User: A phenylalanine on a strand, with helices nearby, marks this site on a bacterial SnoaL-like domain-containing protein. The binder is a nanobody, and both chains are numbered sequentially.

Target: METTQIEAKAKEFIDALHALEQGRADDANQLAALFAQNATLRNAALDNKEAEIKGADQILRFWIEYKETLGEVFSRFHHVIASDKAAGLFWTTTGVNPAGEAVNYHGSTLLQFGSEGKIEFFRGYYDTRELVVKSDS

Starting binder: QVQLQESGGGLVQPGGSLRLSCAASGTIVEDDGFGWYRQAPGKERELVASIQDERFIYYAESVEGRFTISRDNVKNTLYLQMNSLKPEDTAMYYCRDLEKFSWGQGTQVTVSS

Co-folded model of the target and the binder:
Amino acid sequence: METTQIEAKAKEFIDALHALEQGRADDANQLAALFAQNATLRNAALDNKEAEIKGADQILRFWIEYKETLGEVFSRFHHVIASDKAAGLFWTTTGVNPAGEAVNYHGSTLLQFGSEGKIEFFRGYYDTRELVVKSDS
Amino acid sequence: QVQLQESGGGLVQPGGSLRLSCAASGTIVEDDGFGWYRQAPGKERELVASIQDERFIYYAESVEGRFTISRDNVKNTLYLQMNSLKPEDTAMYYCRDLEKFSWGQGTQVTVSS
Repeated sequence: METTQIEAKAKEFIDALHALEQGRADDANQLAALFAQNATLRNAALDNKEAEIKGADQILRFWIEYKETLGEVFSRFHHVIASDKAAGLFWTTTGVNPAGEAVNYHGSTLLQFGSEGKIEFFRGYYDTRELVVKSDS
Repeated sequence: QVQLQESGGGLVQPGGSLRLSCAASGTIVEDDGFGWYRQAPGKERELVASIQDERFIYYAESVEGRFTISRDNVKNTLYLQMNSLKPEDTAMYYCRDLEKFSWGQGTQVTVSS
């Protein structure tokens, strides 16, 4: 795909993520629908080079868990950098989790797209220490 | 701390238009994401539209094509242009700073048949 098409697909992901973050857990369905049936997803919290979430059902459950864990958050995207197959997204996420604790962390996301414009691979990169330490109180 | 003040609500006939404003004051807000939410009687508050900047704008399906969110960073003001209003758009409308977790007090929009 052309770079402008990849940018448009990244925007669709960002829009669906914003809808989930500012909406309800069932908004995860439209976000998950952007992924290919055989897509894989990796996240920094998995921090295991062999661990992947694969397939539509598991990816939907991941995004539901994302919403349930983080609560009401907003991811501000600073840069979107695209090639003919992939996008790099750079963001800061802020909010308040269901326990009333502040969420404030930053990172990047790699999206790789198939020929049909679905996400085939997703990997989030962020420092997990920014999410974990304060929740024990 | 940011303070948000909505205005521009009122009573309008079906098919009419209103422009809501949300003036932001206090701390610097120029990079913040903002949203418009609404709550009808007996219903949960729902996201209507959100804007990070001109690149990333979202609309709920129920309002897409009829509502336009925008912002004026010089005036620190968020807008919601509402066209082709329907009775089901009747609600209290709130603006929100999505990064500072601040809500406005709300402005009532009533679309009467």

How do they meet?

Model: The binder's CDR2 and CDR3 gather around that residue, the target's F74, while its framework reaches the target's Q22 and R24. All structures and outcomes here are model predictions, untested by experiment. Each trial alters the parent, the best design so far.

User: In CDR2, F56 lies against the target's I14, F77 and V80. Would F56T bind better or worse than the parent?

Model: Far worse, by prediction. The model cannot place the variant reliably. Threonine is probably too small and polar to cover that hydrophobic patch.

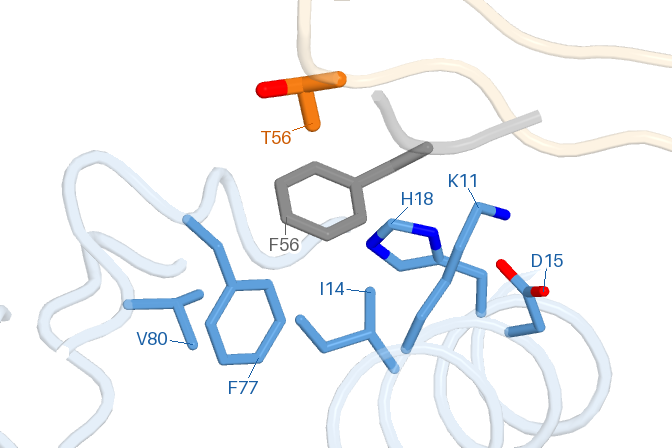
F56T near the target's I14, F77 and V80, with the old side chain gray, the new one orange and target residues blue. In every panel, a dashed line is a polar contact in that particular model; the text goes by what most predictions agree on, which may be fewer bonds.

User: The binder's Q52 contacts the target's F74, R76 and F77, hydrogen-bonding to the F77 backbone. Would you expect Q52Y to destabilise the complex?

Model: Yes, probably severely. No dependable arrangement emerges. A rigid ring may be unable to fit here and reproduce the amide's hydrogen bond.

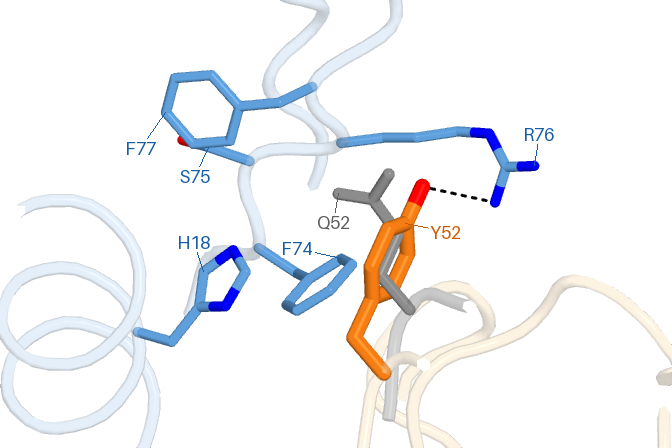
Q52Y beside the target's F74, R76 and F77.

User: In CDR3, R96 forms a salt bridge with the target's E72. Should I expect R96D to leave binding intact, or change it?

Model: Expect a large change for the worse. The docking becomes uncertain, plausibly because like charges now face each other.

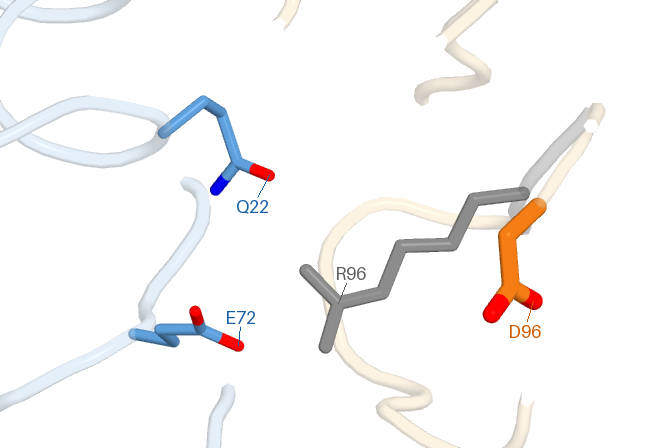
R96D, laid onto the parent's pose, with the target's Q22 and E72.

User: The binder's L98 rests against the target's Q22 and F74. Following L98H, how does binding compare with the parent's?

Model: It is predicted to be much weaker, with no trustworthy placement. Polar histidine likely makes a poor partner for F74 in this spot.

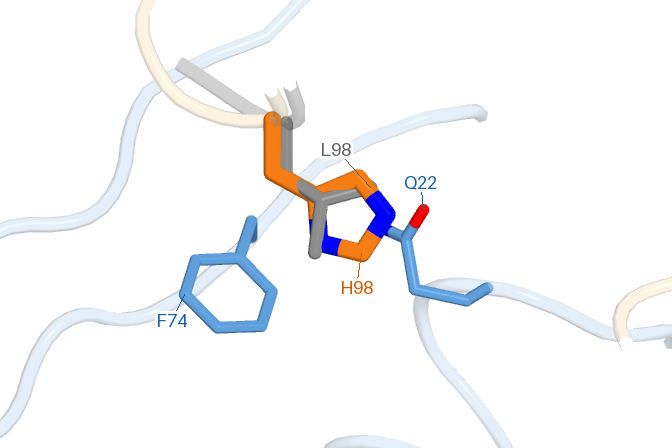
L98H with the target's Q22 and F74.

User: R96 pairs with the target's E72, and the binder's F101 lies along the target's T94, G95 and V96. Is R96H+F101W an improvement?

Model: No, a long step backward in the predictions, and its position is unresolved. Mostly neutral histidine may lose the salt bridge, or tryptophan may crowd the strand; this trial cannot separate them.

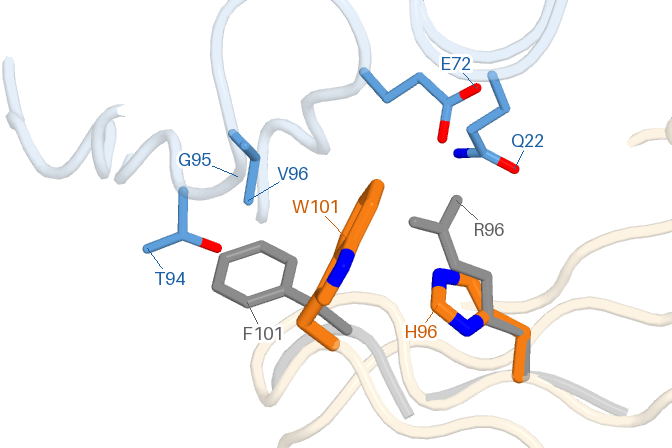
R96H+F101W with the target's E72, T94, G95 and V96.

User: In CDR2, R55 hydrogen-bonds to the target's F77 backbone, while I57 only grazes its K11 and D15. Would R55T+I57A bind better or worse?

Model: Far worse, the model suggests, and it finds no convincing fit. Threonine may fall short of that backbone, though I57A could contribute too.

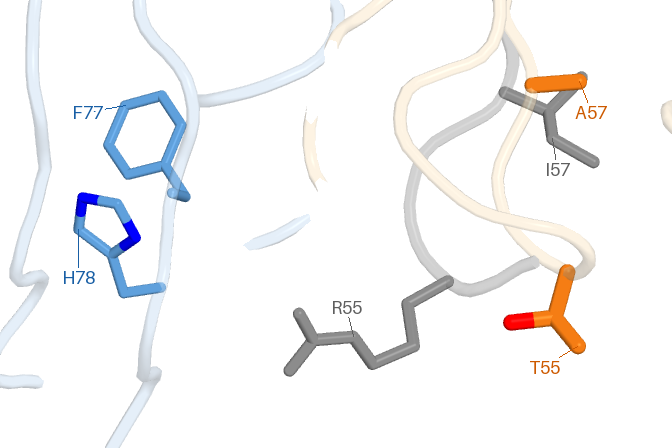
R55T+I57A, laid onto the parent's pose, near the target's F77 and H78.

User: Back to L98, against the target's Q22 and F74. Would you expect L98V to destabilise the complex?

Model: No, it is likely stabilised, and this becomes the parent. Valine keeps both contacts, although the binder's F101 leaves the target's V96. A compact nonpolar side chain may settle more easily here.

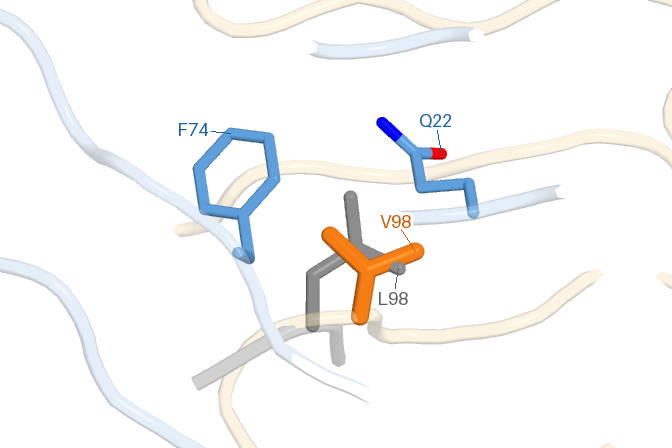
L98V with the target's Q22 and F74.

User: Now V98 touches the target's Q22 and F74, and F101 its G95. Should V98F+F101Y leave binding intact, or change it?

Model: Predicted binding stays about the same, so the parent stands. F98 keeps both contacts, while Y101 meets the target's G95 and V96 and hydrogen-bonds to the G95 backbone. The target's Q22 swaps a hydrogen bond with the binder's S50 for one with R96. Both rings seem to fit, though opposing effects could cancel.

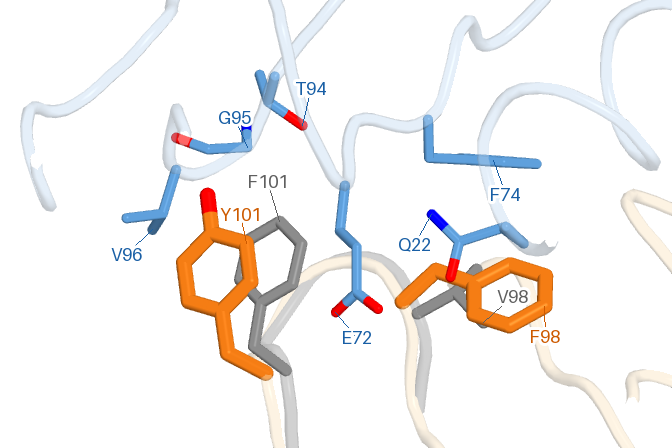
V98F+F101Y with the target's Q22, F74, G95 and V96.

User: In CDR1, D32 brushes the target's R76, and G33 its F74 and R76. Following D32N+G33A, how does binding compare?

Model: It is computed to be better, and both replacements are carried forward. N32 still only skims R76, but A33 now presses against F74. The added methyl is a plausible cause, although neither replacement is tried alone.

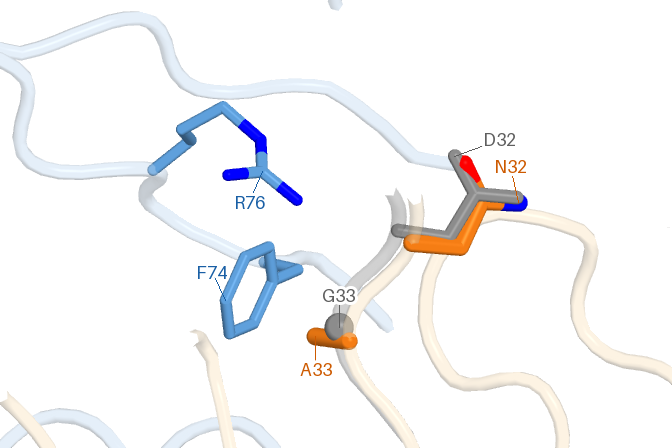
D32N+G33A beside the target's F74 and R76.

User: The binder's Y58 lies against the target's D15 and A19 and hydrogen-bonds to its Q30. Is Y58F an improvement?

Model: No, a predicted step backward. Of those partners, F58 retains only D15. The binder's Q52 trades the target's H18 for F77, and its Y37 no longer leans on Q22. The hydroxyl may help seat the ring against the helices.

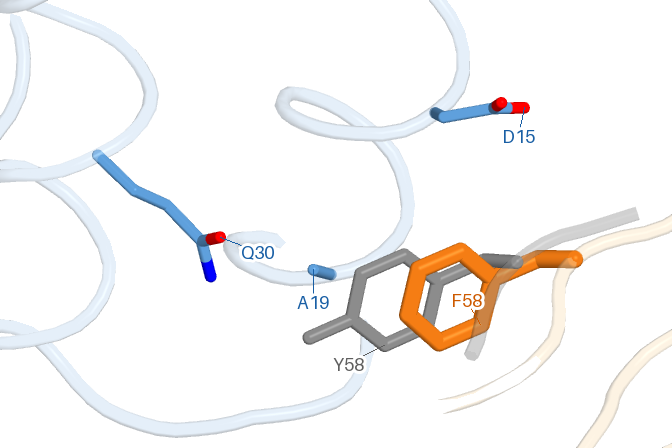
Y58F with the target's D15, A19 and Q30.

User: R96 still pairs with the target's E72. Would R96K bind better or worse than the parent?

Model: Worse, according to the model. Lysine keeps the salt bridge, while the binder's Y58 loses its bond to the target's Q30. Charge alone seems insufficient; arginine's reach and broad tip may suit E72 better.

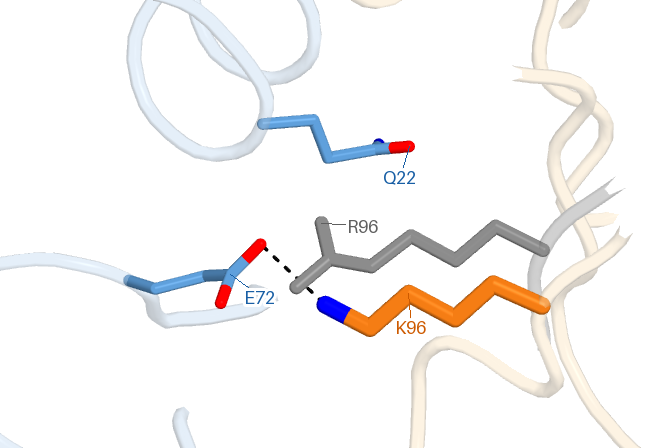
R96K with the target's Q22 and E72.

User: In this parent, F101 contacts the target's E72 and G95. Would you expect F101L to destabilise the complex?

Model: No, the complex is likely stabilised, and L101 joins the parent. Leucine rests on the target's V96 instead, perhaps a neater hydrophobic match. The binder's Q52 lets go of H18 and its Y58 of Q30, so neither target contact looks essential.

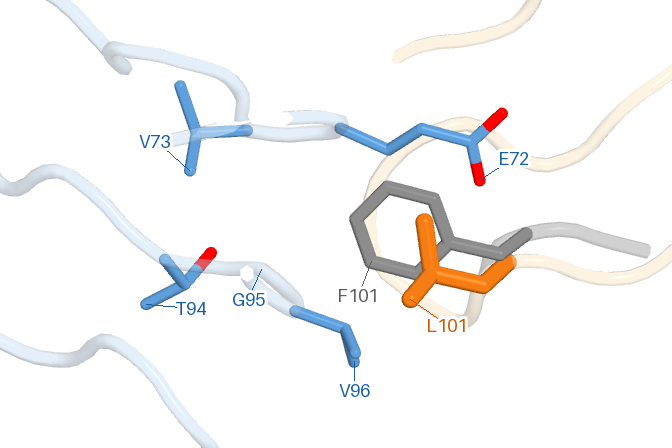
F101L with the target's E72, G95 and V96.

User: F56 now covers the target's K11, I14 and F77, and R96 pairs with its E72. Should F56T+R96K leave binding intact, or change it?

Model: The prediction is a sharp change for the worse. T56 only grazes the target's I14 and H18, and the binder's R55 loses the F77 backbone. K96 keeps its bridge, L101 gains E72, and the I57 backbone bonds to K11, evidently without compensating. Each replacement hurts alone in an earlier parent, so both may contribute.

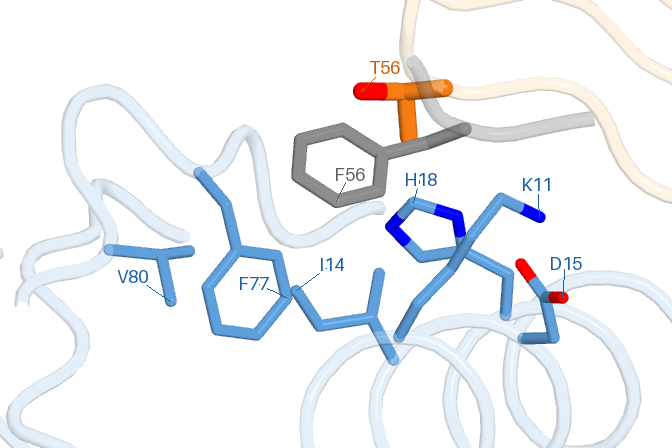
F56T with the target's K11, I14, H18 and F77.

User: The binder's A33 and E99 both touch the target's F74, and E99 forms a salt bridge with its R76. Following A33N+E99L, how does binding compare?

Model: Modelled binding is far poorer, with no settled orientation. Leucine cannot form the bridge, and asparagine may crowd F74; either could be responsible.

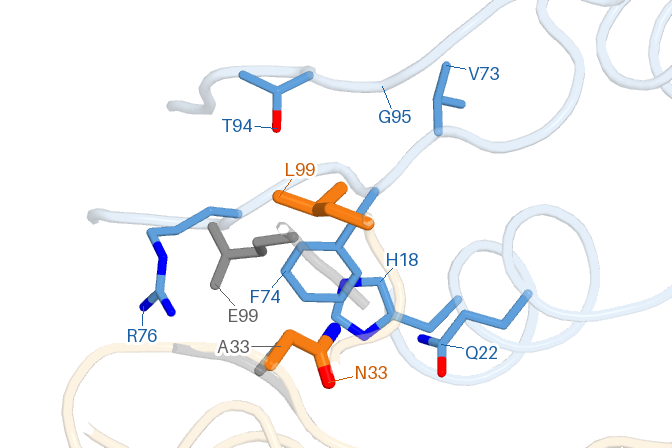
A33N+E99L, laid onto the parent's pose, with the target's F74 and R76.

User: E54, in CDR2, has no steady contact with the target. Is E54D an improvement?

Model: No, it is predicted to be a setback. D54 makes no lasting contact either, so the contacts don't explain this. An effect on loop shape is possible.

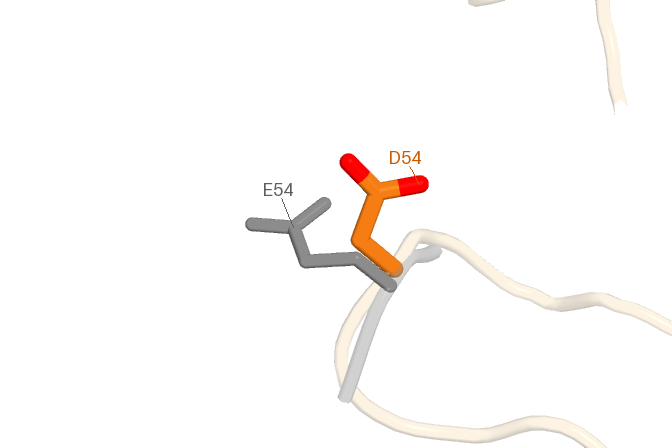
E54D, with no target residue close enough to draw.

User: With F56 on the target's K11, I14 and F77, would F56T alone bind better or worse than this parent?

Model: Far worse, in the predictions. T56 again just brushes I14 and H18, and the binder's R55 loses its bond to the F77 backbone. This replacement suffices for a large loss, suggesting the ring also holds the neighbouring loop in place.

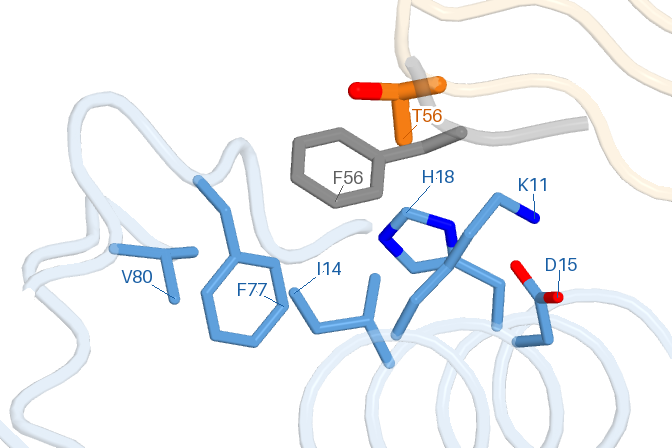
F56T with the target's K11, I14, H18 and F77.

User: The binder's I57 lightly touches the target's K11 and D15. Would you expect I57T to destabilise the complex?

Model: No, stability likely stays the same, and the parent is kept. The T57 backbone hydrogen-bonds to K11, while the binder's F56 loses contact with that lysine. This side chain seems peripheral.

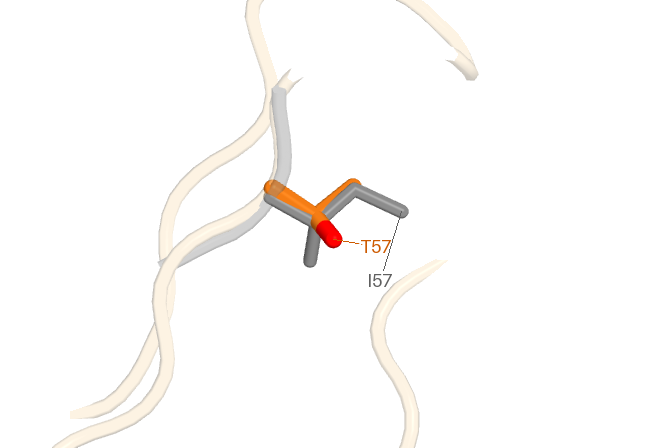
I57T, with no target residue close enough to draw.

User: The binder's R55 hydrogen-bonds to the target's F77 backbone. Should R55S leave binding intact, or change it?

Model: It is expected to change for the worse. S55 merely skims the target's K11, which the binder's F56 no longer contacts. Serine is probably too short to reach the strand.

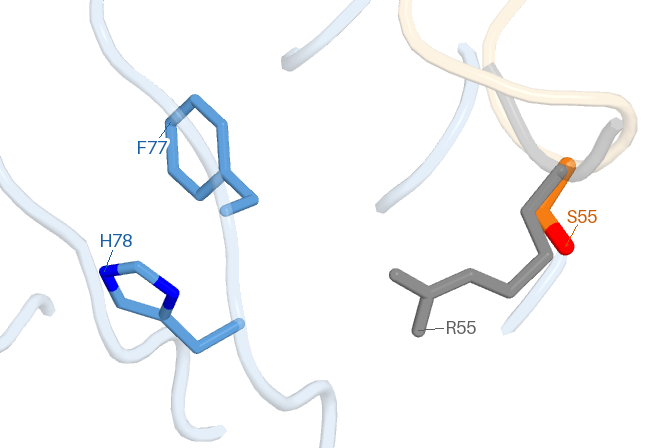
R55S near the target's F77 and H78.

User: Which design is best overall?

Model: The one carrying D32N+G33A+L98V+F101L, predicted to bind far better than the start, with a confidently modelled interface.

Its sequence: QVQLQESGGGLVQPGGSLRLSCAASGTIVEDNAFGWYRQAPGKERELVASIQDERFIYYAESVEGRFTISRDNVKNTLYLQMNSLKPEDTAMYYCRDVEKLSWGQGTQVTVSS

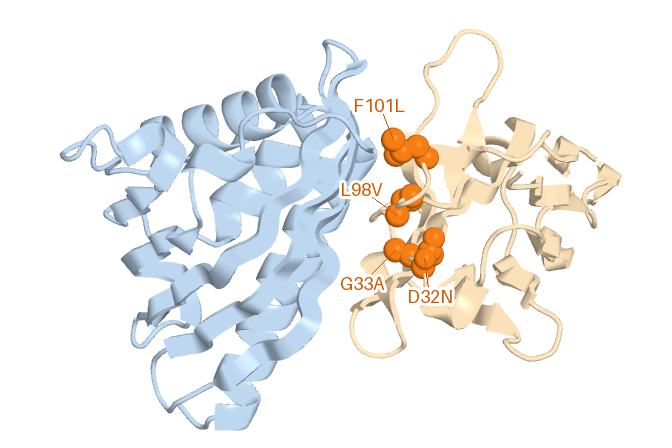
The final complex, with the target pale blue, the binder pale orange and side chains that differ from the start as orange spheres.

User: What does this target want from a binder?

Model: The predictions favor hydrophobic cover held by well-placed polar contacts. On the binder, that means F56 over the target's I14 and F77, V98 and probably A33 against its F74, and L101 on its V96. They favor Q52 and the long R55 for bonding to the target's F77 backbone, R96 opposite its E72, and Y58 along its helix. The binder's E99 pairs with the target's R76 but is never replaced alone. Framework contacts from Y37, L47 and S50 to the target's Q22, and from E44 to its R24, go untested.

The predictions disfavor threonine at binder position 56, tyrosine at 52, histidine at 98, a short side chain at 55 and an acid at 96. Even the conservative R96K, Y58F and E54D weaken modelled binding, whereas position 57 tolerates threonine.